Review of a minibinder against a GNAT family N-acetyltransferase

The starting design is a helical minibinder of 66 residues, set against a GNAT family N-acetyltransferase from Actinomycetota. All structures and binding outcomes here are computed, not measured.

Target sequence: MNGLAPLPEITVRPQETDDGERLRRLFDRLSPETVYRRFFTLFPAPPPSVLRHLGAVDHCDHEGLVALEGDEIVAVARWDRPGEGGPRAAELSILVEDAWQHRGLGRALMGLLVAEAARRRVTSLSAVILTENRPARRLATSLGPPTSVEMDGPVTHLTFALASS

Starting sequence: MKKITEEEIEELKSMDIAEQFERIRELLEEKGLDEEDVYIKIMKFQSGGNDKGFERALKHYERYKR

The binder's second and third helices sit against a largely nonpolar stretch of the target, from Pro32 to Pro44. Its fourth helix lies across target Phe39 and Phe40 and reaches acidic residues, including Glu84, Glu150 and Asp152. Each step changes the running best, initially this design, and the changed residues are always the binder's.

The first step puts proline in place of Ile17, lysine in place of Phe21, arginine in place of Lys52 and isoleucine in place of His60. The thing to know about this set is that it is predicted to weaken the interaction. No reliable bound structure emerges, so the cause is uncertain. Lysine may be to blame, since it brings a charge to where Phe21 meets the target's nonpolar Pro32, Val35, Phe43 and Pro44.

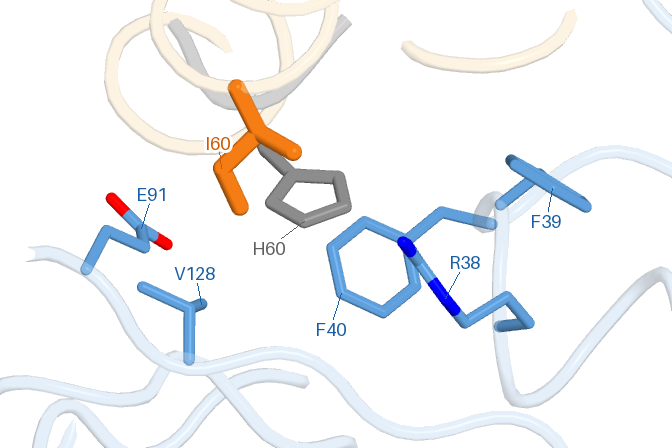
Isoleucine in place of His60 near target Arg38 and Phe40, with the old side chain gray, the new one orange and target residues blue. Throughout, dashed lines are the polar contacts of just the one model drawn; a bond that most other predictions lack is treated as absent in the text.

The next step puts phenylalanine in place of Gln20. Flag on this change: a predicted loss of affinity. Gln20 rests against target Leu42, seemingly a good partner for a ring, but the variant cannot be placed with confidence. The contacts do not explain why, and glutamine stays.

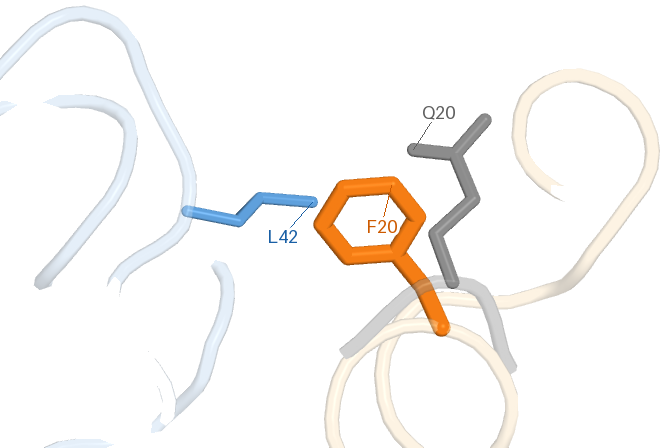
Phenylalanine in place of Gln20 near target Leu42, overlaid on the earlier design's pose.

Next comes methionine in place of Ala57, on the fourth helix. Should it be adopted, the target is expected to be held more tightly. Alanine touches target Phe40, while methionine also reaches Val155, probably filling nonpolar space that a methyl group leaves empty. This variant becomes the running best.

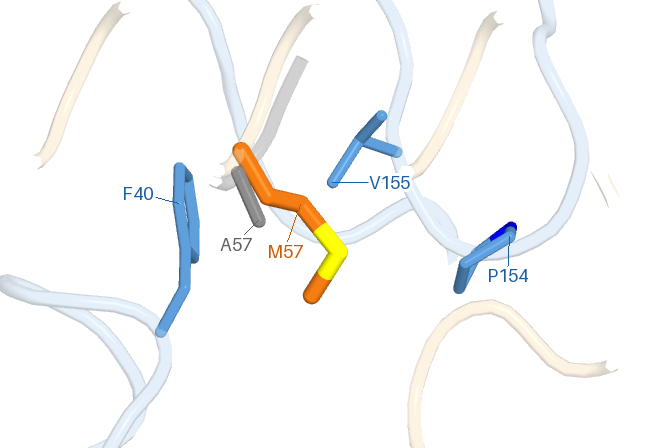
Methionine in place of Ala57, with target Phe40, Pro154 and Val155.

The following step puts tryptophan in place of Tyr39, alanine in place of Met57, isoleucine in place of His60 and phenylalanine in place of Tyr64. The computed binding call is a large loss, with no dependable pose. Alanine gives up the reach to target Val155, isoleucine cannot make His60's hydrogen bonds to Arg38 and Glu91, and tryptophan may crowd the Thr41 to Pro44 loop. The causes cannot be separated, and the set is dropped.

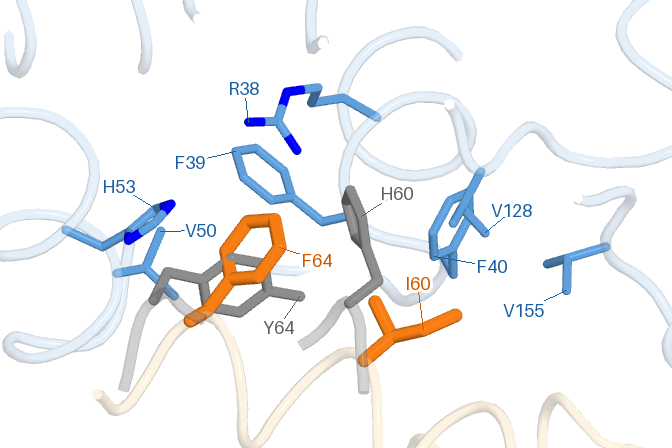
Phenylalanine in place of Tyr64 and isoleucine in place of His60, near target Arg38, Phe39, Phe40 and His53.

Another step puts leucine in place of Ile17, aspartate in place of Glu36, serine in place of Asn50 and alanine in place of Met57. The thing to know here is that the modelled interaction weakens greatly, leaving no credible complex. Ile17 lies against target Pro32, Glu33 and Tyr36, and Asn50 against Gly153, while Glu36 has no lasting contact. Losing methionine probably contributes, though the milder swaps may matter too. None is kept.

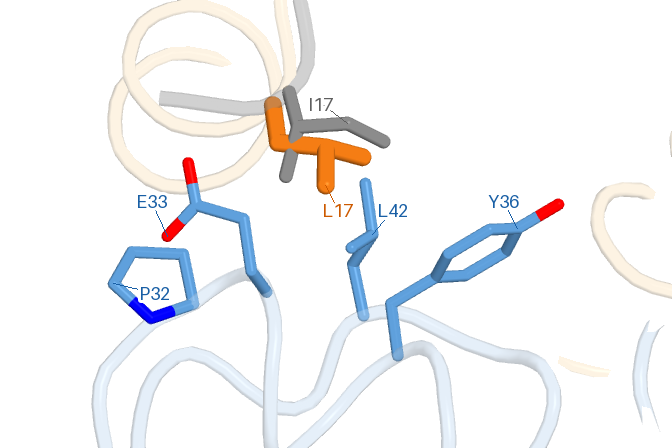
Leucine in place of Ile17, with target Pro32, Glu33, Tyr36 and Leu42.

Arginine in place of Lys52 is then tried alone. Flag on this change: predicted affinity is about the same. Either side chain forms a salt bridge with target Glu150 and lies against Asp152, so the two positive charges appear interchangeable. The running best keeps lysine.

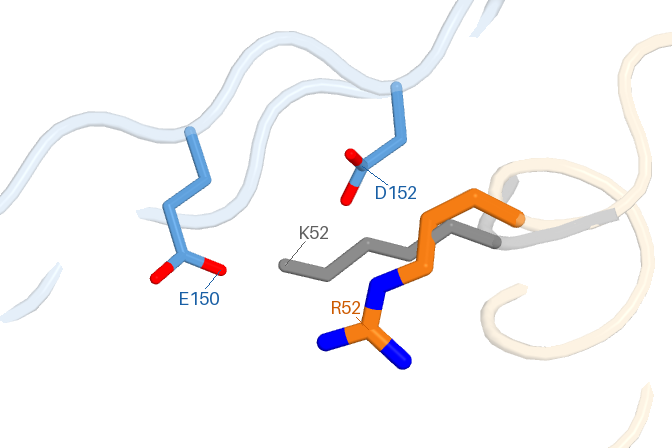
Arginine in place of Lys52, with target Glu150 and Asp152.

The next step puts glutamine in place of Ile42, tyrosine in place of Arg56, alanine in place of Met57 and isoleucine in place of His60. Should these be adopted, the target is expected to be held far more weakly. No trustworthy pose remains. Tyrosine cannot reproduce Arg56's salt bridges to target Glu84, Glu150 and Asp152, and glutamine replaces a nonpolar contact with Thr41. Both are plausible costs, neither is isolated, and the set is discarded.

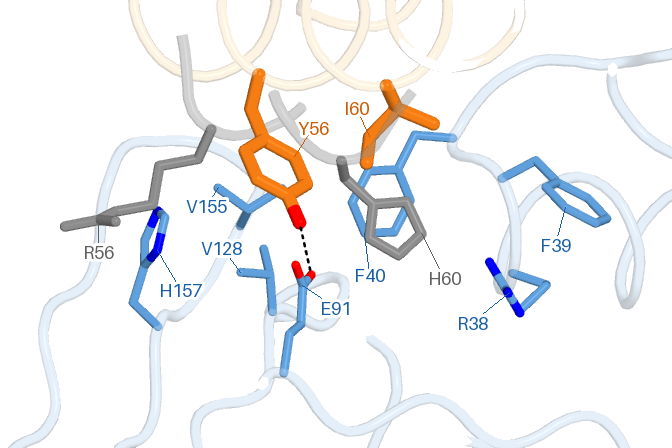
Tyrosine in place of Arg56 and isoleucine in place of His60, near target Arg38, Phe40, Val155 and His157.

Lysine in place of Glu35 comes next, with isoleucine in place of Asn50. The computed binding call is a large loss, and the binder has no convincing placement. Glu35 makes no consistent target contact, while Asn50 sits in a binder loop against target Gly153. Isoleucine may suit that loop's backbone poorly, but the charge reversal could also matter. Neither is kept.

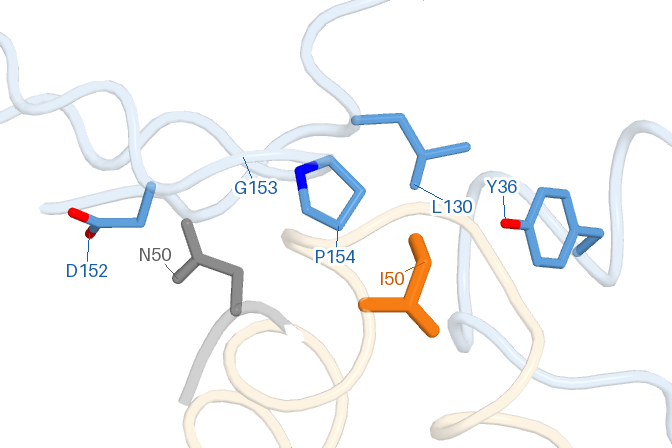
Isoleucine in place of Asn50 near target Asp152, Gly153 and Pro154, overlaid on the earlier design's pose.

The following step puts methionine in place of Phe21 and valine in place of His60. The thing to know about this pair is that it greatly strengthens the predicted interaction. Phe21 touches target Pro32 and Pro44, whereas the more flexible methionine settles against Pro32, Val35 and Leu42. Valine gives up histidine's hydrogen bonds to Arg38 and Glu91 and nestles against Phe39 and Phe40.

Better nonpolar fit plausibly outweighs the lost bonds, though the credit cannot be divided. This also cautions against blaming the earlier losses with isoleucine at position 60 on those bonds alone. Both changes join the running best.

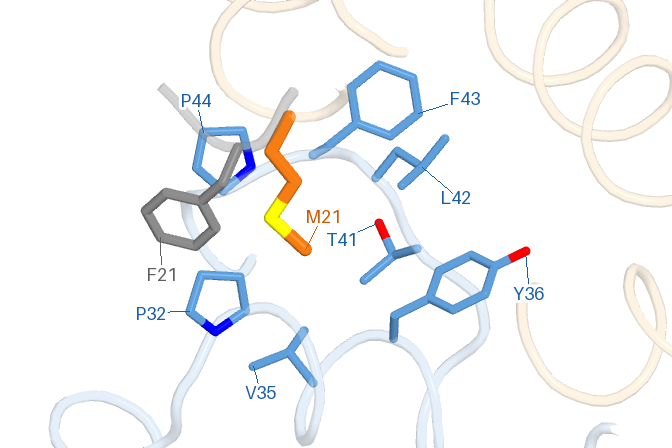
Methionine in place of Phe21, with target Pro32, Val35, Leu42 and Pro44.

Then come lysine in place of Arg56 and tryptophan in place of Tyr64. Flag on this pair: a large predicted loss of affinity. Lysine still pairs with target Glu150 and Asp152, but loses the salt bridge to Glu84 and the hydrogen bond to His157. Tryptophan stays against Phe39, Val50 and His53, but loses contact with Arg38, Ser49 and Leu54. Lysine's smaller charged group or tryptophan's bulk could be responsible, and both are set aside.

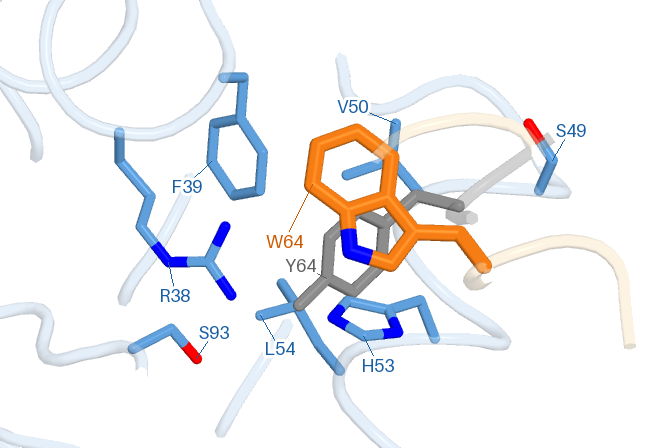
Tryptophan in place of Tyr64, with target Arg38, Phe39, Val50, His53 and Leu54.

The next step puts isoleucine in place of Met43, arginine in place of Lys52, tryptophan in place of Tyr61 and glutamine in place of Tyr64. Should these be adopted, the target is expected to be held more tightly. Met43 only grazes target Phe40, whereas isoleucine rests on Thr41. Tryptophan keeps Tyr61's contact with Thr41 and spreads onto Phe39, Phe43 and Val50. Glutamine covers less surface than Tyr64 but preserves the hydrogen bond to Arg38, and arginine stays beside Asp152. The broader nonpolar contact is a likely, though unisolated, source of the gain. All four changes carry forward.

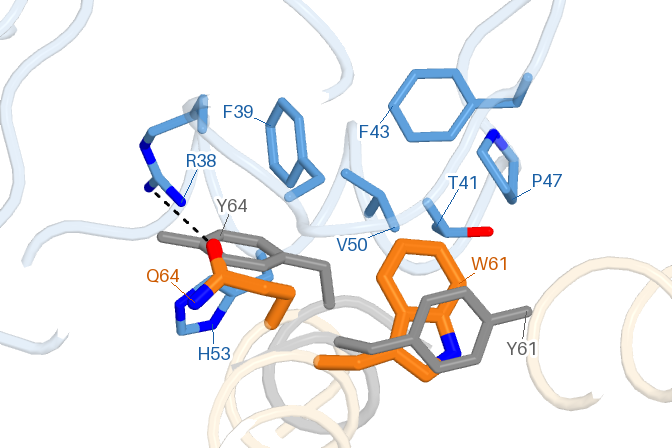
Glutamine in place of Tyr64 and tryptophan in place of Tyr61, with target Arg38, Phe39, Phe43 and Val50.

Another step puts valine in place of Ile17, arginine in place of Met21, glutamate in place of Gly53 and methionine in place of Lys65. The computed binding call is a large loss, without a reliable complex. Arginine brings charge into the nonpolar patch around target Val35, Leu42 and Phe43, much as lysine does in the first step. Glutamate adds bulk and like charge near target Asp152. Either could be costly, and the running best stands.

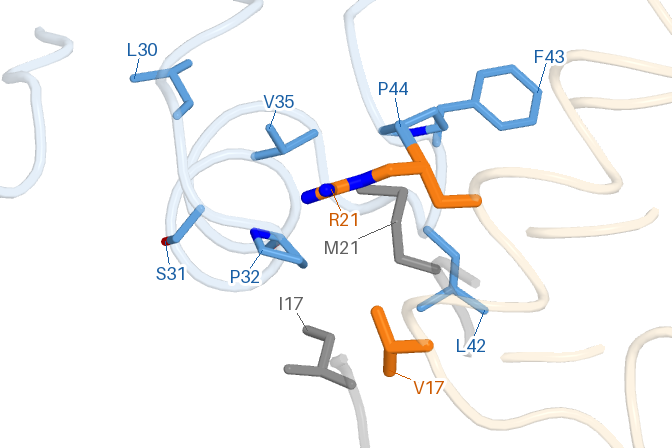
Arginine in place of Met21 and valine in place of Ile17, near target Pro32, Val35, Leu42 and Phe43.

Next come tyrosine in place of Ile17, isoleucine in place of Ala18, glutamate in place of Met57 and arginine in place of Gln64. The thing to know about this set is that it sharply weakens the modelled interaction. With no firm pose, the reasons are guesses. Glutamate puts charge against target Phe40 and Val155, arginine may repel Arg38, and the larger residues at 17 and 18 may crowd Pro32 and Glu33. None is kept.

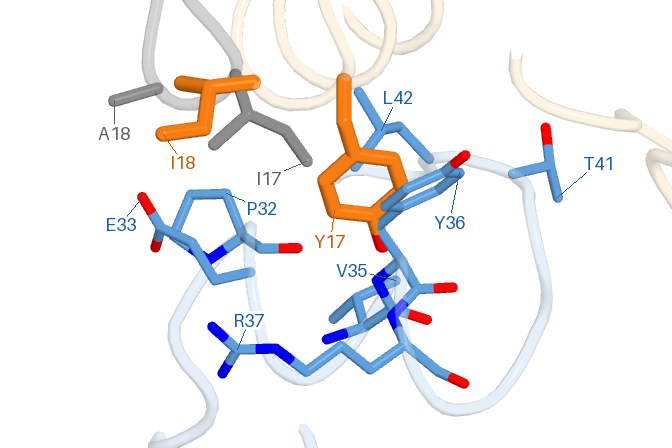
Tyrosine in place of Ile17 and isoleucine in place of Ala18, near target Pro32, Glu33 and Tyr36, overlaid on the earlier design's pose.

The following step puts proline in place of Ala18, isoleucine in place of Leu28, leucine in place of Gln64 and glutamine in place of Arg66. Flag on this set: a predicted gain in affinity. Leucine gives up the hydrogen bond to target Arg38 but adds Leu54 to the contacts with Phe39 and His53, which suggests that nonpolar fit can stand in for that bond. Proline sits more closely against Glu33 than alanine does. Position 28 loses its contact with Pro44, and position 66 its hydrogen bonds to His53 and Pro82. No single change can claim the gain, and all four enter the running best.

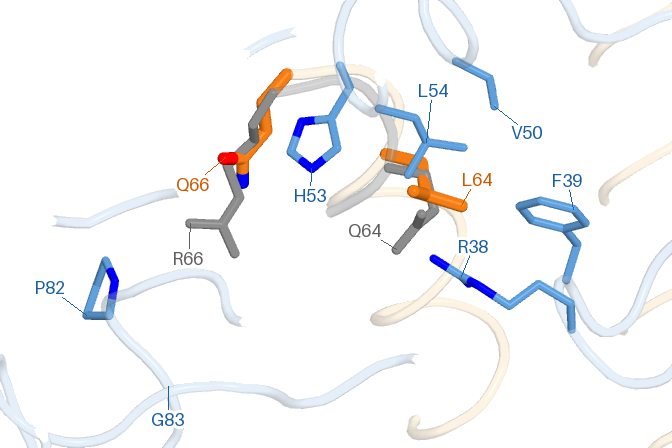
Leucine in place of Gln64 and glutamine in place of Arg66, with target Phe39, His53, Leu54 and Pro82.

Phenylalanine in place of Tyr39 is then tried alone. Should it be adopted, the target is expected to be held far more weakly. The ring stays against target Phe43, but the backbone hydrogen bond with Thr41 disappears, as does the contact with Leu42. Binder Ile42, Ile43 and Trp61 also lose touch with Thr41. Only a hydroxyl has been removed, so that group probably helps seat the target loop against the binder. Tyrosine stays.

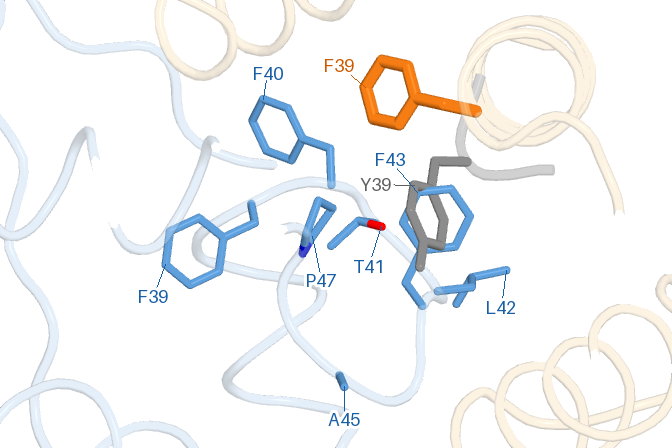
Phenylalanine in place of Tyr39, with target Thr41, Leu42 and Phe43.

Asparagine in place of Gln46 follows, on the third helix. The computed binding call is essentially no change. The shorter amide still touches target Tyr36, but hydrogen bonds to the backbone of Phe40 instead of to Tyr36, apparently an even trade. Glutamine is retained.

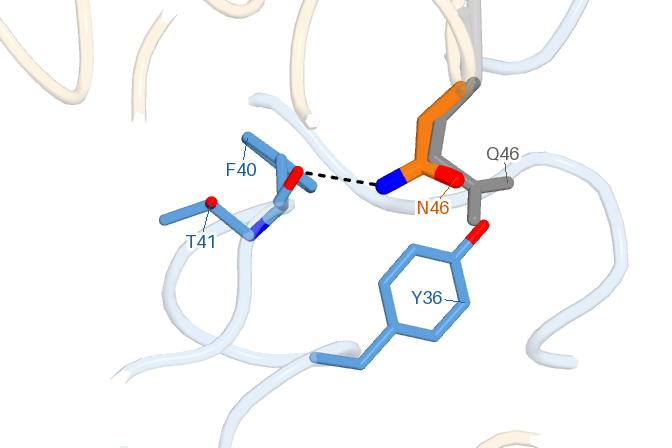
Asparagine in place of Gln46, with target Tyr36, Phe40 and Thr41.

The best design overall carries Pro18, Met21, Ile28, Ile43, Arg52, Met57, Val60, Trp61, Leu64 and Gln66. Its predicted binding is far better than the starting design's, and its interface is modelled with confidence.

Final sequence: MKKITEEEIEELKSMDIPEQMERIRELIEEKGLDEEDVYIKIIKFQSGGNDRGFERMLKVWERLKQ

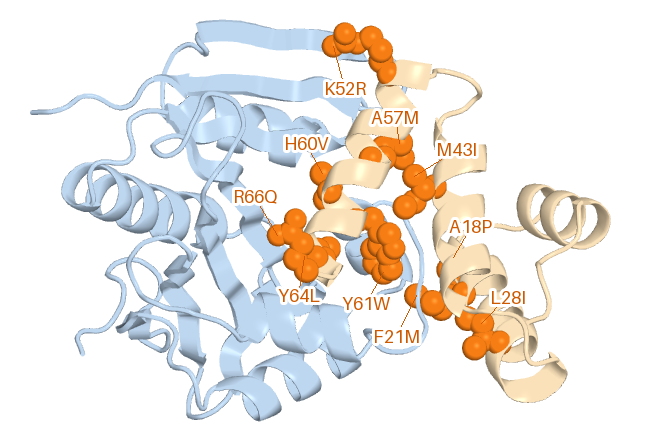
The whole final complex, with the target pale blue, the binder pale orange and side chains that differ from the start as orange spheres.

For this target, the predictions favor close nonpolar packing edged by a few polar anchors. Binder Ile17 and Met21 cover the patch around target Pro32 and Leu42, and Ile42 and Ile43 meet Thr41. On the fourth helix, Met57 spans target Phe40 and Val155, the compact Val60 sits on Phe40, the broad Trp61 covers Phe43 and Val50, and Leu64 meets Phe39 and Leu54. The favored anchors are binder Tyr39 at the Thr41 loop and Arg56 among the target's acidic residues. Position 52 accepts lysine or arginine, and position 46 either amide.

The clearest things to avoid are removing the hydroxyl of Tyr39, putting phenylalanine at 20 and leaving only alanine at 57. With less certainty, because those changes come in groups, the predictions also disfavor charge at 21 or 57, tryptophan or arginine at 64, and replacing Ile17, Asn50 or Arg56.